# A nanobody against a Planctomycetales BON domain

An exposed face of β-strands is a difficult thing to grip. On this BON domain-containing protein from Planctomycetales, small alanines, a threonine and a valine lie among acidic residues and a histidine. A binder must cover the nonpolar surface while compensating polar groups for the water it displaces.

Target: MPSSATLDQVQAHFRRSSYPQMAAYVADVDNGVVTLAGEAPTYYAKQVVQTIAARCPGVAHVANAVEVRSWR

Starting nanobody: QVQLQESGGGLVQAGGSLRLSCAASGITGTILYYAWYRQTPGKQRERIAIIARSGKTQYVDSVKGRFTISRDDAKNTMYLQMNSLIPEDTAVYYCNLALRPDGIDDNFWGRGTQVTVSS

In silico complex, binder last:
Amino acid sequence: MPSSATLDQVQAHFRRSSYPQMAAYVADVDNGVVTLAGEAPTYYAKQVVQTIAARCPGVAHVANAVEVRSWR
Amino acid sequence: QVQLQESGGGLVQAGGSLRLSCAASGITGTILYYAWYRQTPGKQRERIAIIARSGKTQYVDSVKGRFTISRDDAKNTMYLQMNSLIPEDTAVYYCNLALRPDGIDDNFWGRGTQVTVSS
């Protein structure tokens, strides 16, 4: 039976990815729900972090609360 | 329909405290997180605190150690305890709630409550 991912497992998944520093966006993992938070420079980066989290085994849902900081 | 109502804002002297509340009604689905934002005129709205499903919290540096986000799940209400207030905290404060419907997160916002910190 697949188990729900833990915080450590999700962070390790990011560290093995093409964007290991994005592990810093993982704010919470609860019962297979990953909450992403922090600030990203672009909407593309916000989407990349969500895609990486969603591919982690044992993740059922990604709640993406990453804020995109816009320049004027 | 989901509705959020902020309360507890007002005028306070520097060094003082306020407690903001955000009551949610009409919840349909699973709450993913609550957050508090603030906005000063001419600036982008800033998320200052978030509380996730497990109760873990994050804060922006400018409020760490002074502000505390919390929630009461039985009442679908979240709070922001604001201590050691400074004039730079003057802003409209908005509560934010995220729900999980079907894989697209729905975000809901309150109308905002003014906090004014005088010197």

All structures and binding outcomes here come from computation, not measurement. Numbering is sequential along each chain, without an antibody scheme. Every mutant changes the nanobody and is compared with the template, the best design up to that point.

## A52S+R100D

In CDR2, A52 rests against target D28 and T35, while R100 in CDR3 touches target H61. Predicted binding suffers, and the template stays. S52 hydrogen-bonds to target D28 but leaves T35, and D100 finds no steady partner. The nanobody shifts, breaking the hydrogen bond from its framework Y37 to target E67. Either change could be responsible.

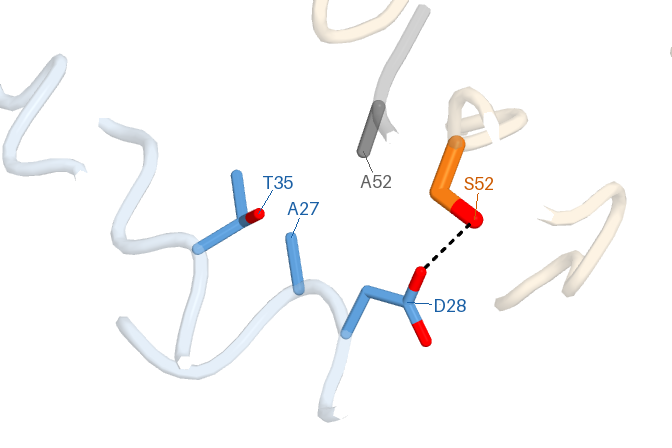
A52S near target A27, D28 and T35, with the old side chain gray, the new one orange and target residues blue. Here and below, any dashes link polar atoms that lie close in one sampled model; the text goes by what most predictions agree on, which may be fewer bonds.

## K56F+G103R

K56 in CDR2 forms a salt bridge with target D28; G103 in CDR3 has no steady contact. The predicted advantage goes to the template. F56 lies against target A27 and D28, and R103 stays unengaged. Trading a charge pair for a neutral ring beside a carboxylate is a plausible cost, though it is not tested alone.

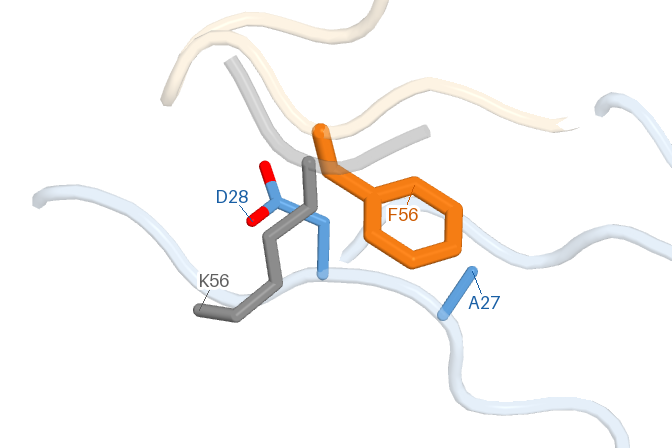
K56F beside target A27 and D28.

## S54R+D105Y

S54 in CDR2 hydrogen-bonds to target D28 through both backbone and side chain, and touches D30. D105 in CDR3 hydrogen-bonds to target H61. Relative to the template, the mutant greatly weakens the predicted association. No reliable binding mode emerges, perhaps because bulky residues replace compact hydrogen-bonding ones.

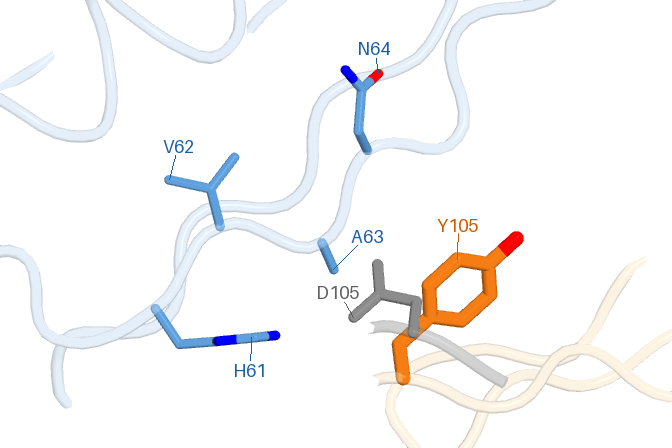
D105Y, overlaid on the earlier design's pose, near target H61, V62, A63 and N64.

## K56R+D106E

K56 pairs with target D28, whereas D106 in CDR3 has no regular partner. Predicted binding improves, and both changes enter the template. R56 keeps the salt bridge and also reaches target L7, while E106 remains free. Nanobody I50 and Q58 now meet target A37 and A27, respectively. Arginine's longer reach may help, but the credit cannot be divided.

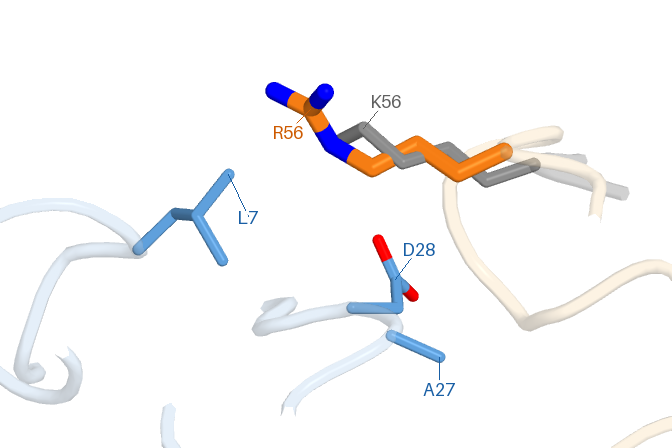
K56R with target L7, A27 and D28.

## Y33F+I50G

Y33 in CDR1 covers target A63 and A65, and I50 in CDR2 touches target A37. The template holds a large predicted advantage. G50 loses contact, and F33 settles against target T35, A37 and A65. The pose shifts, undoing the framework hydrogen bonds from Y37 to target E67 and from R47 to the target A65 backbone. Removing a hydroxyl and a whole side chain probably lets the surfaces slide.

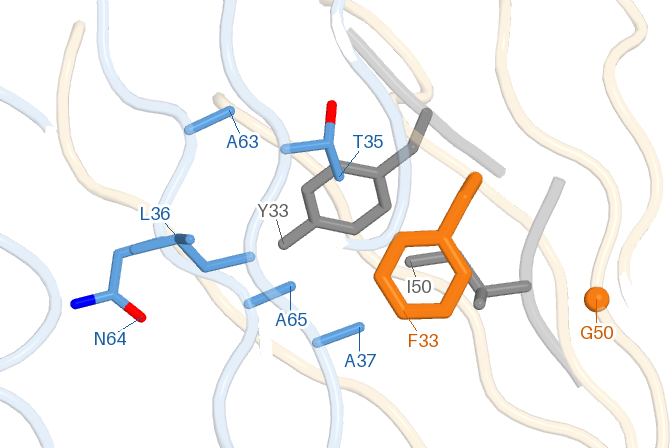
Y33F+I50G near target T35, A37, A63 and A65.

## A52F

A52 offers only a methyl group to target D28 and T35. The larger residue strengthens the modelled association, and F52 joins the template. Its ring retains those neighbors and extends to target A27 and A37, although nanobody I50 gives up target A37 and Y33 leaves target A63. A broad, flat ring likely suits this patch because the small target side chains leave it room.

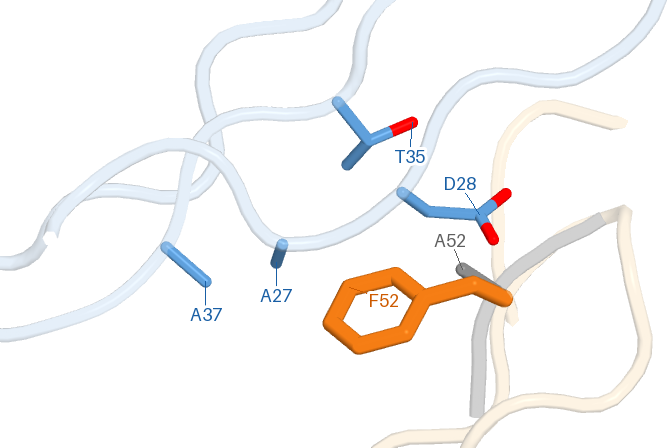
A52F with target A27, D28, T35 and A37.

## R100Q+D105H

In the current template, R100 and D105 both hydrogen-bond to target H61. Predicted binding suffers badly, so neither change is kept. Q100 still touches the histidine but without a hydrogen bond, and H105 disengages. Losing this polar hold on the imidazole ring is the likely cause.

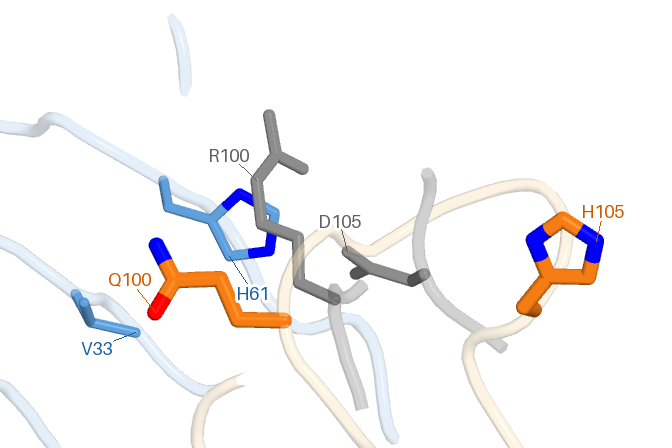
R100Q+D105H near target V33 and H61, with the old binder overlaid on the new pose.

## F52Y

F52 spans target A27, D28, T35 and A37. Between tyrosine and phenylalanine, the predicted advantage lies with the template. Y52 covers the same residues, but nanobody R56 exchanges its salt bridge to target D28 for a hydrogen bond to the target A27 backbone. The added hydroxyl may disturb that neighboring charge pair, or be costly to strip of water.

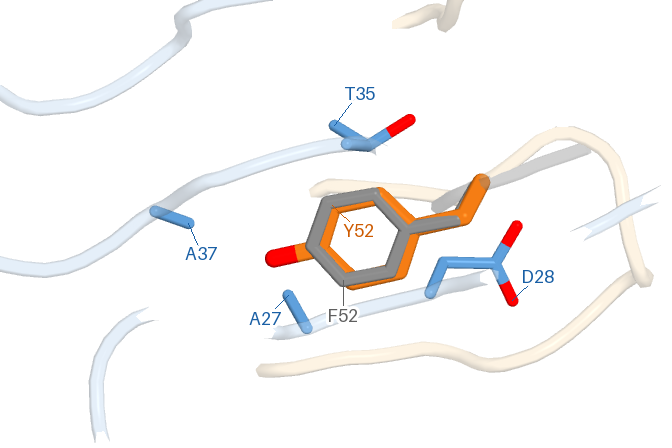
F52Y with target A27, D28, T35 and A37.

## Y33L+F52L

Y33 now leans on target A65, and F52 covers the patch from target A27 to A37. Relative to the template, the leucines sharply weaken the computed association. L33 only grazes target T35 and A65, and L52 falls short of target A37. Hydrophobicity alone seems insufficient, and at least one position may need a ring's breadth.

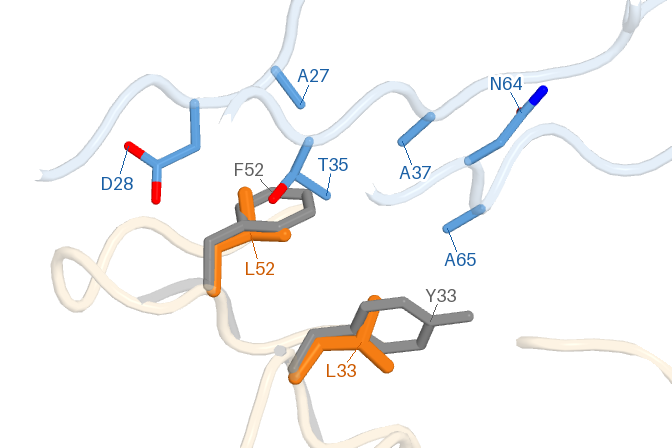
Y33L+F52L near target A27, D28, T35, A37 and A65.

## I50T+R53N

I50 just brushes target A65. R53 in CDR2 forms a salt bridge with target D30, lies along V33 and makes a backbone hydrogen bond to D28. Predicted binding suffers greatly, and the template stands. T50 has no lasting contact, and N53 manages only a hydrogen bond to target D30. Asparagine lacks arginine's charge and length, which probably matters more than the loss at position 50.

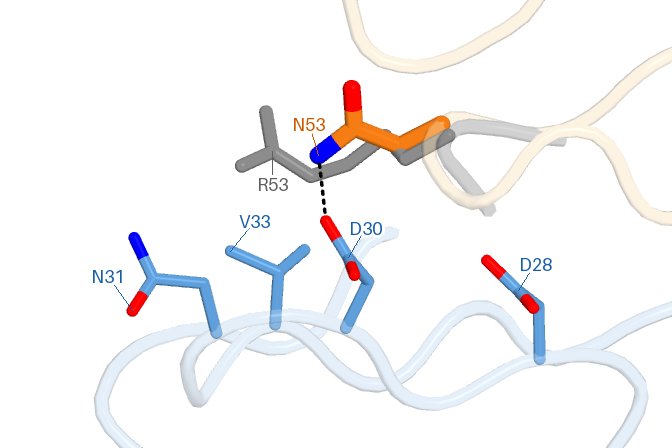
R53N near target D28, D30, N31 and V33.

## R53Y

Here R53, the partner of target D28, D30 and V33, is changed alone. The predicted advantage goes heavily to the template. Y53 still touches target D30 and V33, but the salt bridge and backbone hydrogen bond vanish, as does the bond from nanobody R100 to target H61. Bulk apparently cannot replace these polar interactions.

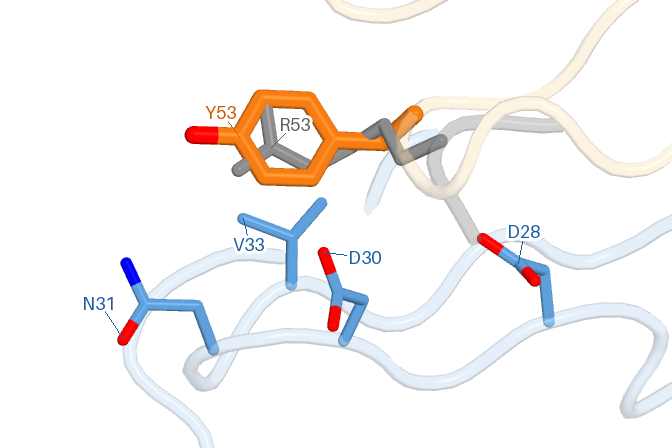
R53Y near target D28, D30, N31 and V33.

## Y33A+I50R

Y33 rests on target A65, which I50 skims. Compared with the template, this pair greatly weakens the expected association. The mutant cannot be placed on the target with confidence, so any explanation is tentative: it removes a ring and introduces a charge beside a nonpolar patch.

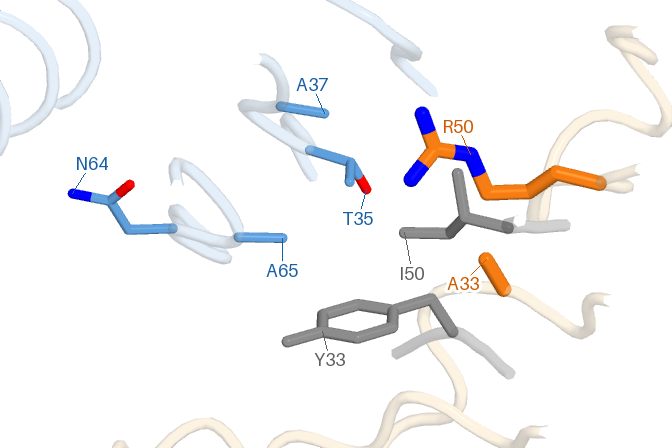
Y33A+I50R near target T35, A37, N64 and A65.

## I50L+F52N

I50 has slight contact with target A65, while F52 covers target A27, D28, T35 and A37. Predicted binding suffers severely, and the template is retained. No dependable pose is found. A small polar amide seems a poor substitute for the ring, although the leucine may contribute too.

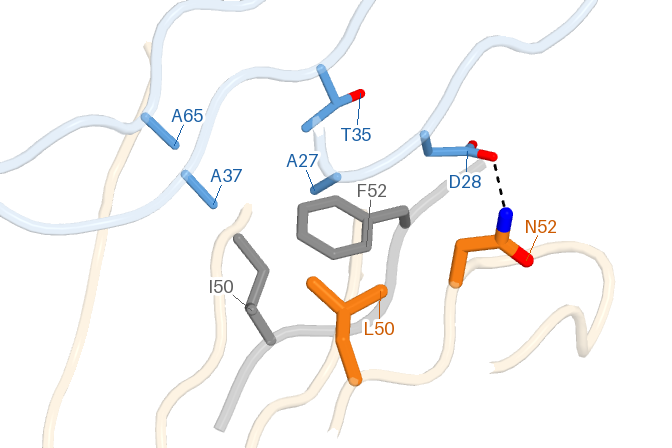
I50L+F52N near target A27, D28, T35, A37 and A65.

## R100N+D105A

R100 and D105 share target H61 as a hydrogen-bond partner. The template comes out far ahead in predicted binding. N100 moves to target A63 and A105 to target A65, and the shifted nanobody loses the contact between its Y37 and target E67. This suggests that the hold on the histidine helps set the binder's orientation.

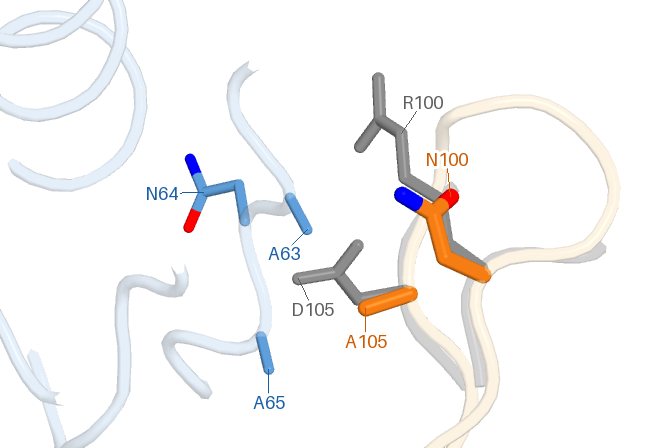
R100N+D105A near target A63, N64 and A65, with the old binder overlaid on the new pose.

## F52H+D105Q

F52 lies across target A27, D28, T35 and A37, and D105 bonds to target H61. Relative to the template, the modelled association is much weaker. H52 abandons both target alanines, Q105 turns to the target N64 backbone, and nanobody R53 loses its backbone bond to target D28. Both the smaller, polar ring and the lost histidine contact could contribute.

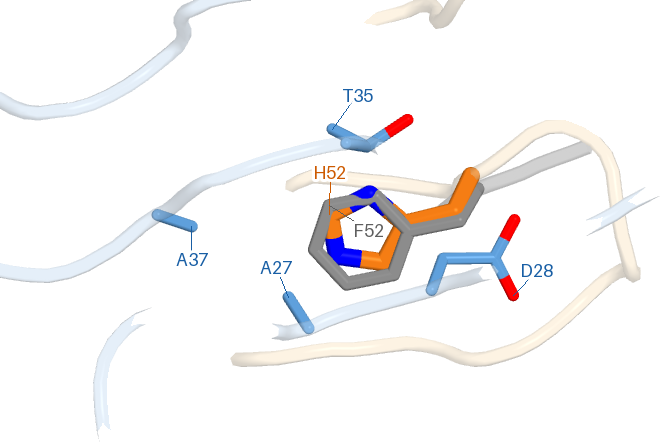
F52H with target A27, D28, T35 and A37.

## Y34R+P101S

Neither Y34 in CDR1 nor P101 in CDR3 touches the target consistently. Predicted binding improves, and both changes pass into the template. R34 and S101 also lack steady contacts, and a hydrogen bond from nanobody Q44 to target S70 disappears. The contacts do not explain the gain; an effect on loop shape is only a conjecture.

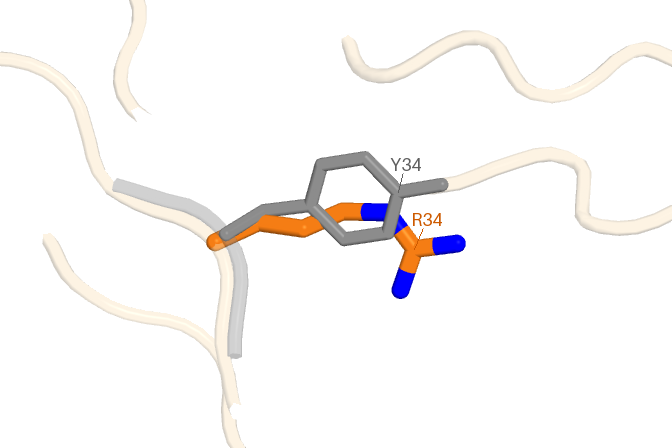
Y34R, with no target residue close enough to be drawn.

## R53H

R53 still pairs with target D30 and contacts D28 and V33. Against histidine, the template keeps a large predicted advantage. H53 retains only a hydrogen bond to target D30. Short and mostly neutral, it shares the apparent defect of asparagine and tyrosine here: none supplies the salt bridge.

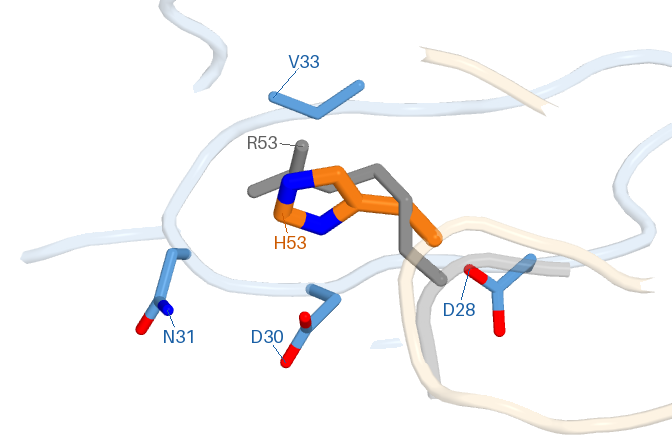
R53H near target D28, D30, N31 and V33.

## The resulting design

The best design carries Y34R+A52F+K56R+P101S+D106E. It has a confidently modelled interface and is predicted to bind far better than the starting nanobody.

Final nanobody: QVQLQESGGGLVQAGGSLRLSCAASGITGTILYRAWYRQTPGKQRERIAIIFRSGRTQYVDSVKGRFTISRDDAKNTMYLQMNSLIPEDTAVYYCNLALRSDGIDENFWGRGTQVTVSS

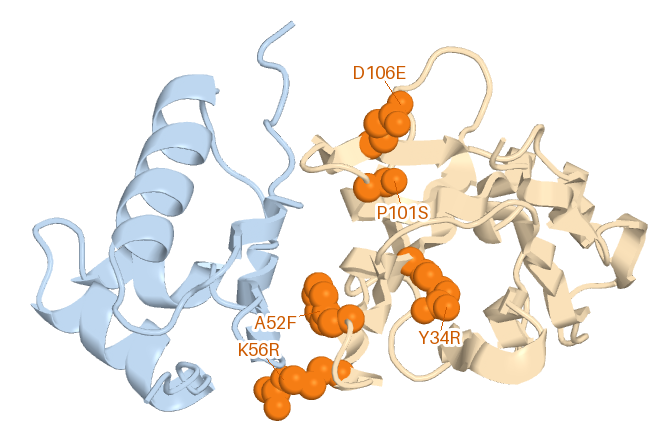
The final complex, with the target pale blue, the binder pale orange and side chains that differ from the start as orange spheres.

## What this target asks of a binder

The predictions favor a nonpolar ring surrounded by well-placed polar groups. Single changes give the clearest evidence, both in CDR2: phenylalanine at 52 to cover target A27, D28, T35 and A37, and arginine at 53 to pair with target D30 and lie along V33.

Paired changes support, less directly, keeping a small hydrogen-bonding S54 at target D28, R100 and D105 at target H61, and the aromatic Y33 over target A65 with I50 nearby. A positive residue at 56 also appears favorable, though R56 is not among the final model's steady contacts. Unvaried throughout, nanobody L32 touches target A63, framework Y37 hydrogen-bonds to target E67, and framework R47 engages both that glutamate and the target A65 backbone.

The predictions disfavor neutral replacements at 53, a hydroxyl on the ring at 52, and combinations that shrink the aromatic residues at 33 or 52 or give up the hydrogen bonds to target H61.